# A nanobody against PilT, edit by edit

The nanobody in this series covered a largely helical surface of the twitching motility protein PilT from Bacteroidota, where leucines and valines lay among polar and charged side chains. Every structure and every effect on binding described here came from computation rather than experiment.

Target sequence: MRVFIDANILVAVVNKEYPLYTYASRALSWITANRHQPVTTSVSLAITYYFAEKKHGTVSAKERIALLADHLMIADCGKTEVTQAATEKKVKDFEDGLQYFAALNTGCSCLVTENVKDFYFSKIDVLTAKGFLLKVYGERG

Starting nanobody: QLQLVESGGGLVQAGGSMRLSCAASRNIELMALGWHRQAPGKQRELVAKIGKSGTDYADSVKGRFTISRDNTKNTVYLQMNSLKVEDTAVYYCAALVGFDMDDYWGQGTQVTVSS

The two are predicted to dock like this:
């Protein structure tokens, strides 16, 4: 399956923001270990870089973004997704709209974010990092 | 914990070649890996780095050094050709671990290039 990863999850991983880092790091690791595809956008990575650069400086932040990009699928997020995000009245935060429509158009089956309520209109499952882990480990028994 | 163990250093004549190896105690697929060096009286500097999508080199070694990796052996390599006296340094293997975002360093291996 393809799992879309919101920028707030990536920021927590790169900047080691506890307690979210614990769940976010494990969720991403689970997705790759089970041959699933974590997905994000270049916009999501730009947001992540902004916070990583403030904490780690430019050289380290670029290294951390390059590492993420090596293991994430970067979904198309162009004119189609921009237009969808700009015209959807239920989207309040434009970046959330870009991520949501990139996730849909790339065939993601769920979206992992800490702002679940901002995606109340979603046609795909929306889970926190902790909620994702509970779902995938709880299904095993 | 990740352990990085460098090997392959030693004495070599200028113009010669040498290959360094860095064995990791864990799977390296999700790591950003690299080689750094510290010459006497100088700061540690990046020499080469390798990720899943590509490689990068310091200008001073470009065209002479090649970084590579073997994920099945959890090993990263530095092939050093056309060695110069100014390449004399302690060479360190370094890793930035994937979704953990931790930095790890080996203990270093001495490379000495004689004229």
């Amino acid at each position: 399956m393809r799992v879309f990863i919101d920028a707030n999850i990536l920021v927590a991983v790169v900047n080691k923001e506890y307690p979210l880092y614990t769940y976010a790091s494990r969720a991403l690791s689970w997705i790759t270990a089970n041959r699933h595809q974590p997905v994000t956008t270049s916009v999501s990575l730009a947001i992540t870089y902004y916070f990583a650069e403030k904490k780690h400086g430019t050289v380290s932040a670029k290294e951390r973004i390059a590492l993420l990009a090596d293991h994430l699928m970067i979904a198309d997020c162009g004119k189609t997704e921009v237009t969808q995000a700009a015209t959807e009245k239920k989207v309040k935060d434009f970046e959330d709209g870009l991520q949501y429509f990139a996730a849909l158009n790339t065939g993601c089956s769920c979206l992992v974010t800490e702002n679940v309520k901002d995606f109340y209109f979603s046609k795909i499952d929306v889970l926190t990092a902790k909620g994702f882990l509970l779902k995938v480990y709880g299904e095993r028994g | 914990q990740l352990q990085l163990v460098e090997s392959g250093g030693g004495l070599v004549q200028a113009g010669g070649s040498m290959r360094l190896s860095c064995a990791a105690s864990r799977n390296i697929e999700l790591m950003a890996l690299g080689w750094h060096r510290q010459a006497p009286g100088k700061q540690r500097e990046l020499v080469a780095k390798i990720g899943k999508s590509g490689t990068d080199y310091a200008d001073s070694v470009k065209g002479r050094f090649t970084i590579s990796r073997d994920n099945t052996k959890n090993t990263v390599y530095l092939q050093m050709n056309s060695l110069k006296v100014e390449d004399t340094a302690v060479y360190y293997c370094a890793a930035l671990v994937g979704f953990d975002m931790d930095d790890y360093w080996g203990q270093g291996t001495q490379v000495t290039v004689s004229s």

Residues are numbered sequentially along each chain, without an antibody numbering scheme. Each design was made from, and compared with, the best one so far, called the baseline.

## F99H

The computed result for F99H was far weaker binding. In the baseline, F99 in CDR3 rested against target L28, T32, L68 and H71, and its backbone hydrogen-bonded to target S25. The histidine variant could not be placed reliably on PilT, so its contacts were unknown. A smaller, more polar ring probably suited the leucine-rich patch poorly. F99 stayed.

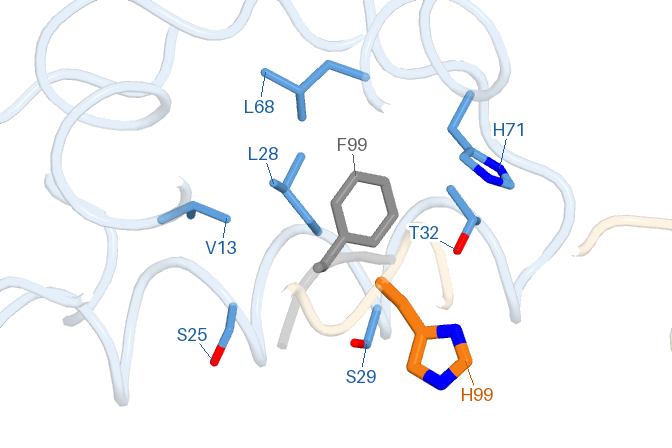
F99H is shown with the old side chain in gray, the new one in orange, and target residues including L28, T32, L68 and H71 in blue. These views use one predicted model apiece and draw its polar contacts as dashes; the text goes by what most predictions agree on, which may be fewer bonds.

## S53K

Predicted binding after S53K was greatly reduced. S53 in CDR2 had hydrogen-bonded to target D70 through both backbone and side chain. Although lysine can pair with aspartate, this design yielded no trustworthy complex. Its long side chain may have been unable to reproduce serine's close-range bond. The edit was dropped.

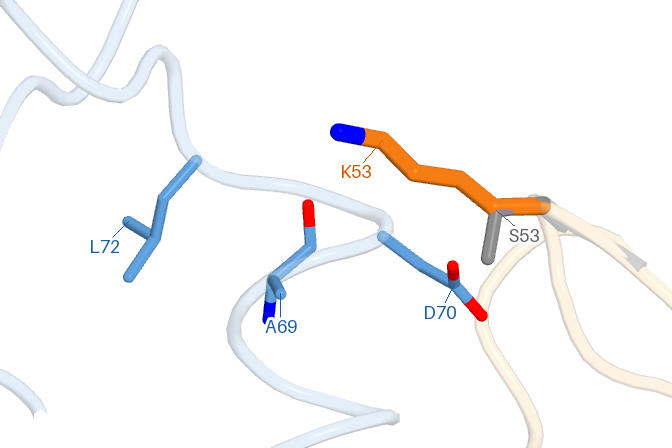
S53K is laid onto the baseline's pose beside target A69, D70 and L72.

## K52Y

With K52Y, modelled binding went down sharply. K52 in CDR2 had lain against target D70 and made a backbone hydrogen bond to it. The variant's position on PilT was uncertain, so the cause could only be inferred: a flexible, positive side chain may suit this acidic spot better than a rigid, neutral ring. K52 was kept.

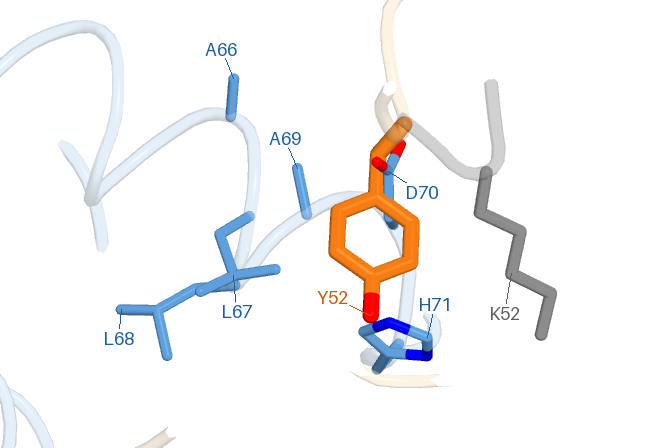
K52Y is overlaid on the baseline's pose along target residues A66 to H71.

## M31L

For M31L, predicted binding deteriorated greatly versus the baseline. M31 in CDR1 had only grazed target L67 and H71, yet the leucine variant had no dependable binding arrangement. Such light contacts did not explain so large a loss. Methionine remained.

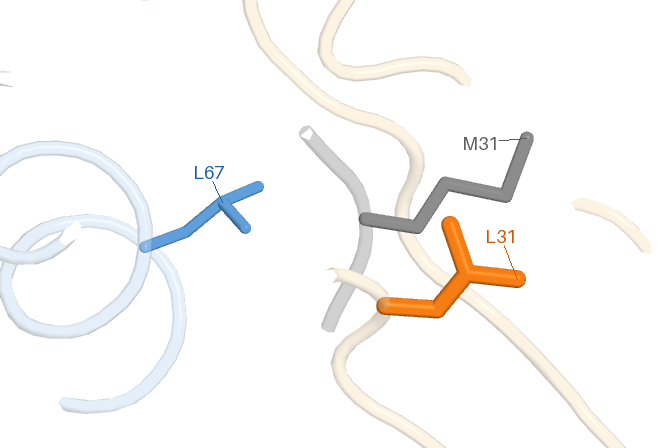
M31L is shown beside target L67.

## G51R

The G51R mutant was expected to bind far more tightly than the baseline. G51 in CDR2 had scarcely reached target D70. Arginine lay along target A66 and D70, hydrogen-bonded to the A66 backbone and formed a salt bridge with D70. These gains apparently outweighed the loss of the backbone hydrogen bonds from binder K52 and S53 to D70. Arginine can do several jobs at once because its stem packs while its charged tip donates hydrogen bonds. This design became the baseline.

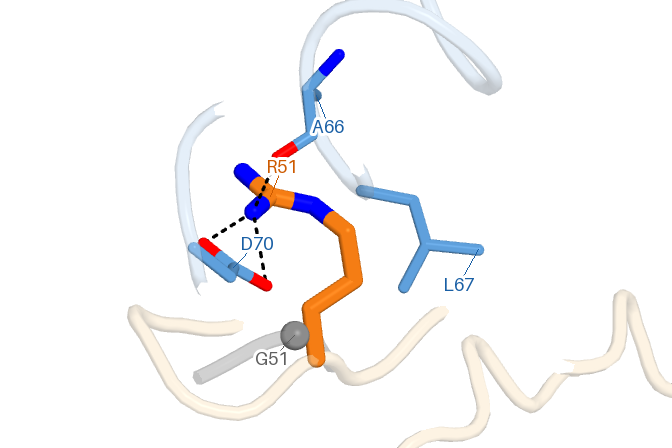
G51R is shown with target A66, L67 and D70.

## R51Q

Under R51Q, the modelled interface became weaker. Glutamine made a hydrogen bond to target D70 but gave up arginine's salt bridge, its packing and its bond to the target A66 backbone. Binder L30 gained a backbone hydrogen bond to target H71, which did not compensate. Polarity alone seemed a poor substitute for reach and charge, and R51 was retained.

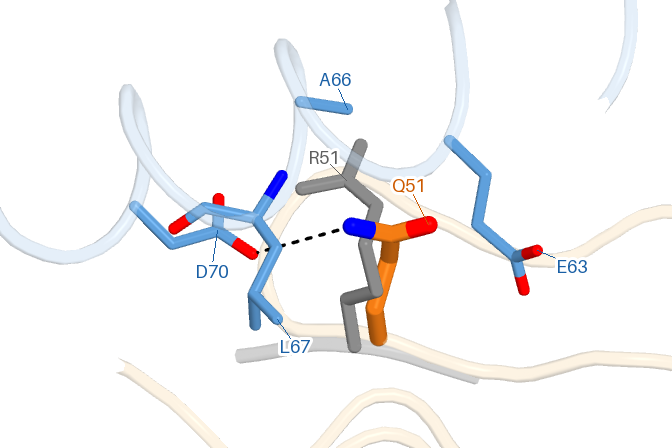
R51Q is shown with target E63, A66, L67 and D70.

## K52N

Weaker binding was computed for K52N. In this baseline, binder K52 leaned on target D70 and H71, whereas the shorter asparagine only brushed D70. Together with the tyrosine result, this suggested a preference for lysine's combination of length, flexibility and charge. The baseline stood.

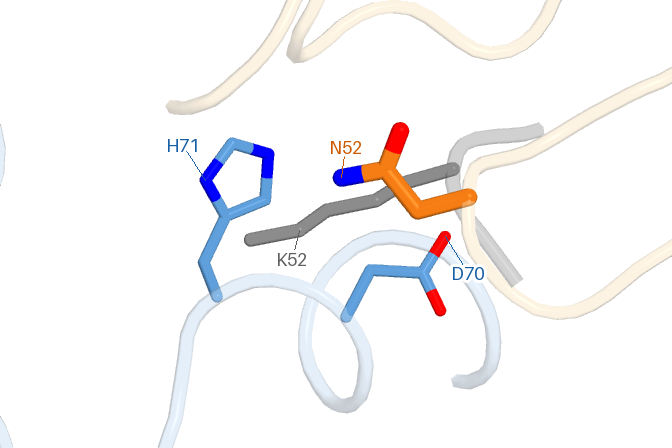
K52N is shown next to target D70 and H71.

## K49H

Binding after K49H was predicted to fall steeply. K49 in CDR2 had formed a salt bridge with target E63, which histidine hardly reached. Binder R51 also stopped packing against target D70. Histidine is shorter than lysine and mostly uncharged at neutral pH, so the cost plausibly came from both the missing charge pair and the disturbed neighbour. K49 stayed.

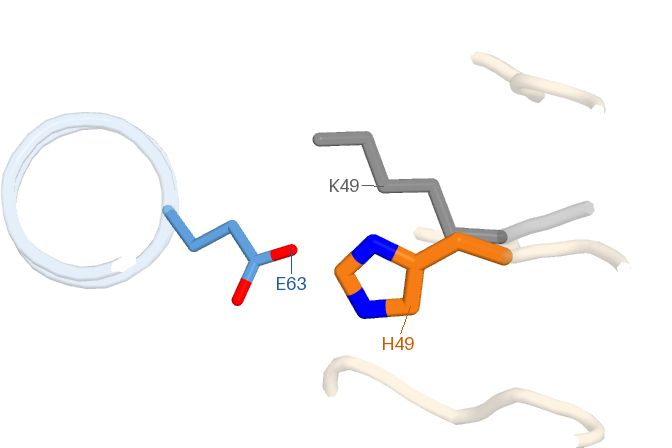
K49H is shown with target E63.

## D100G

With D100G, predicted binding went down. D100 in CDR3 had hydrogen-bonded to target S25 through its side chain and to target Y21 through its backbone. Glycine kept the Y21 bond and added a backbone bond to target K16.

Elsewhere, binder L30 gained a backbone bond to target H71, and binder F99 reached target L72 but lost its backbone bond to S25. Binder R51 and K52 both lost packing against target D70. Glycine's flexibility may have let the whole nanobody settle differently. The edit was not kept.

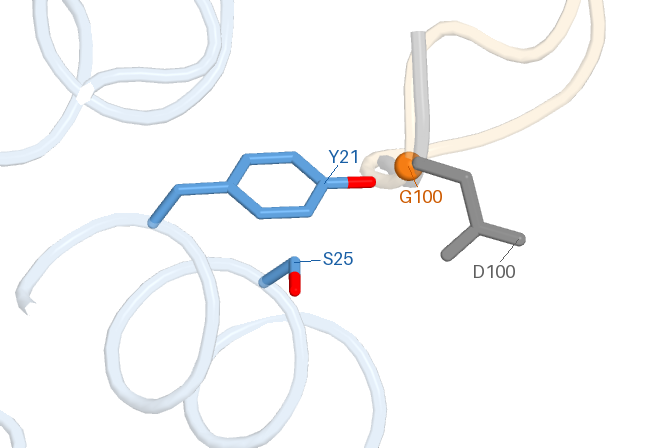
D100G is shown with target Y21 and S25.

## G98A

For G98A, computed binding improved over the baseline. G98 in CDR3 had made only glancing contact with target L67, while alanine's methyl group sat against it. The added nonpolar contact, perhaps helped by a stiffer backbone, seemed to outweigh the loss of the hydrogen bond from binder D100 to target S25. G98A was carried forward alongside G51R.

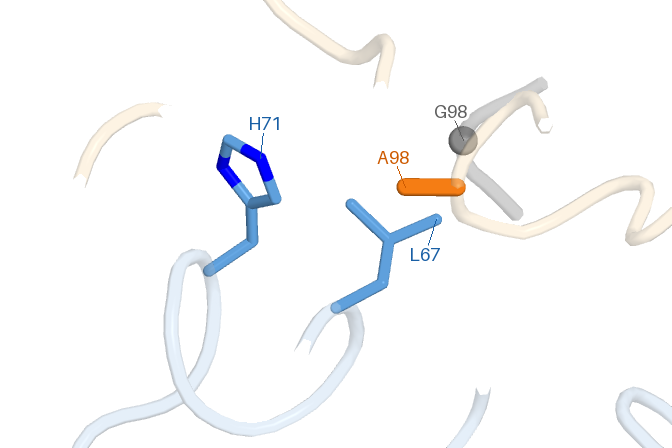
G98A is shown with target L67 and H71.

## L96M

The L96M mutant was expected to bind about as well as the baseline. At this CDR3 position, both side chains lay against target R64 and L67. Binder A98 gained contact with target H71 and binder M101 gained a backbone hydrogen bond to target K16, but binder D103 lost its salt bridge with R64. The changes appeared to cancel, and L96 remained.

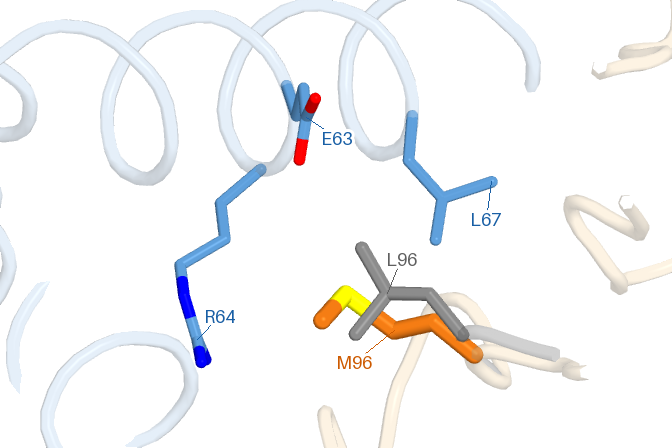
L96M is shown with target E63, R64 and L67.

## D100T

Under D100T, the predicted interface became stronger. Both residues made the same backbone hydrogen bond to target Y21, so their own contacts did not explain the gain. Nearby, binder A98 picked up packing with target H71, and binder F99 did so with target T32 while losing its backbone bond to target S25. Aspartate had already lost its side-chain partner with G98A, so a small, neutral replacement may have seated the loop better at little cost. D100T joined the baseline.

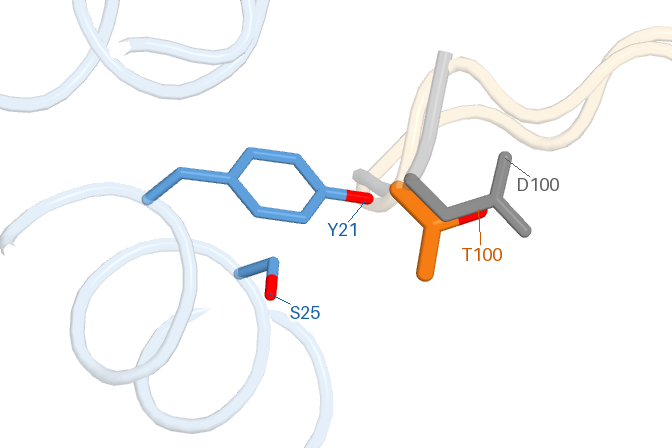
D100T is shown beside target Y21 and S25.

## T100F

The computation for T100F gave weaker binding. Phenylalanine preserved the backbone bond to target Y21 and added packing against target S25 and S29, so the contacts alone did not account for the decline. Possibly the large ring covered these polar serines without offering them a hydrogen bond. T100 was retained.

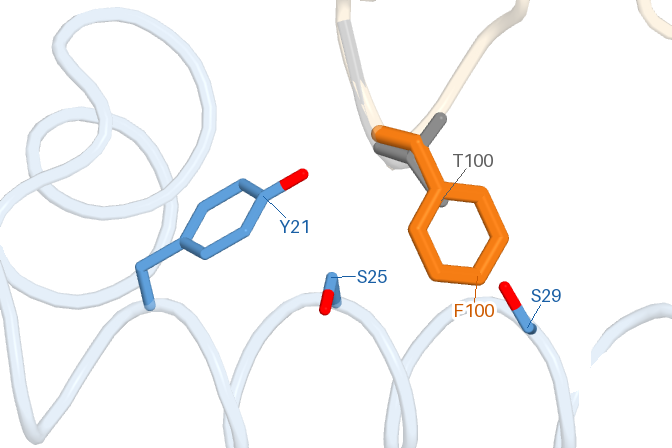
T100F is shown with target Y21, S25 and S29.

## F99V

Modelled binding after F99V was reduced. Binder F99 had spanned target L28, T32, L68, H71 and L72, whereas valine met only target L28 and S29. Binder K49 regained a salt bridge with target E63, and binder L96 lost contact with that glutamate. Valine is hydrophobic but was probably too small, which together with the histidine result pointed to a need for both bulk and nonpolar character. F99 stayed.

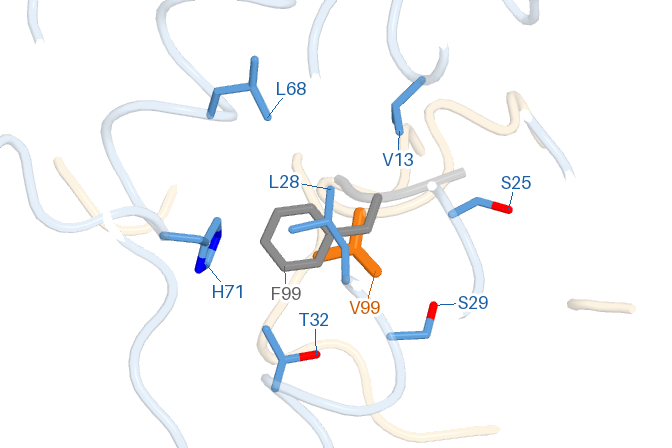
F99V is shown among target residues including L28, S29, T32, L68 and H71.

## S53Y

With S53Y, predicted binding stayed about level. Serine's hydrogen bond to target D70 gave way to tyrosine packing against the same residue, apparently an even trade. Size alone was therefore unlikely to explain the S53K result, although that edit was made before R51 was present. The baseline kept S53.

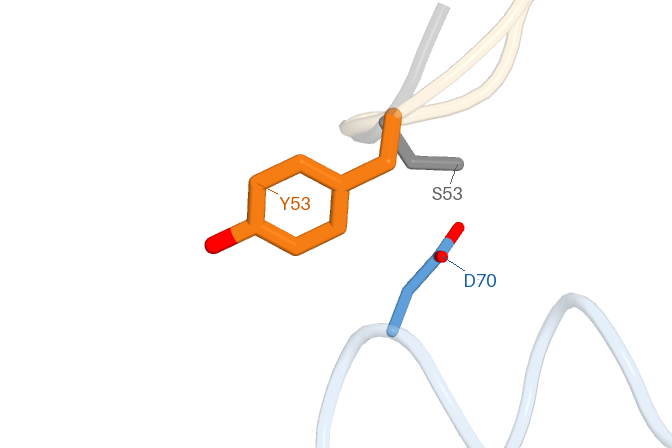
S53Y is shown beside target D70.

## G51R/G98A/D100T

The best design overall carried G51R/G98A/D100T. It was predicted to bind far more strongly than the starting nanobody, and its interface was modelled with confidence.

Final sequence: QLQLVESGGGLVQAGGSMRLSCAASRNIELMALGWHRQAPGKQRELVAKIRKSGTDYADSVKGRFTISRDNTKNTVYLQMNSLKVEDTAVYYCAALVAFTMDDYWGQGTQVTVSS

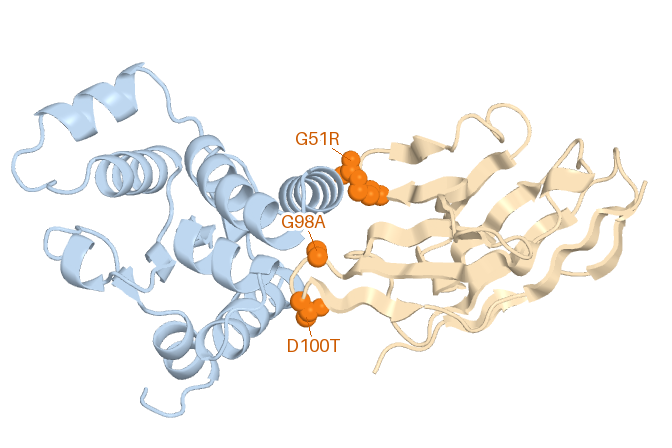
The whole final complex is shown with PilT in pale blue, the nanobody in pale orange and the side chains changed by G51R/G98A/D100T as orange spheres.

## What PilT wants from a binder

The predictions favored long, positive CDR2 side chains facing the target's acidic E63 and D70: arginine at binder position 51, and lysines at 49 and 52. Position 53 accepted serine or tyrosine with R51 in place.

In CDR3, they favored nonpolar side chains sized to the target's hydrophobic patch: phenylalanine at 99 against L28 and L68, and alanine at 98 with leucine or methionine at 96 against L67. Small, neutral threonine did best at 100. Binder M101 covered target V13, V14 and L68, and binder D102 paired with target K16, though neither was varied.

The predictions argued against replacing the CDR2 positive charges, putting a smaller or more polar residue at 99, or using glycine or a bulky ring at 100. Lysine at 53 and leucine at 31, each tried only in the starting nanobody, were also strongly disfavored.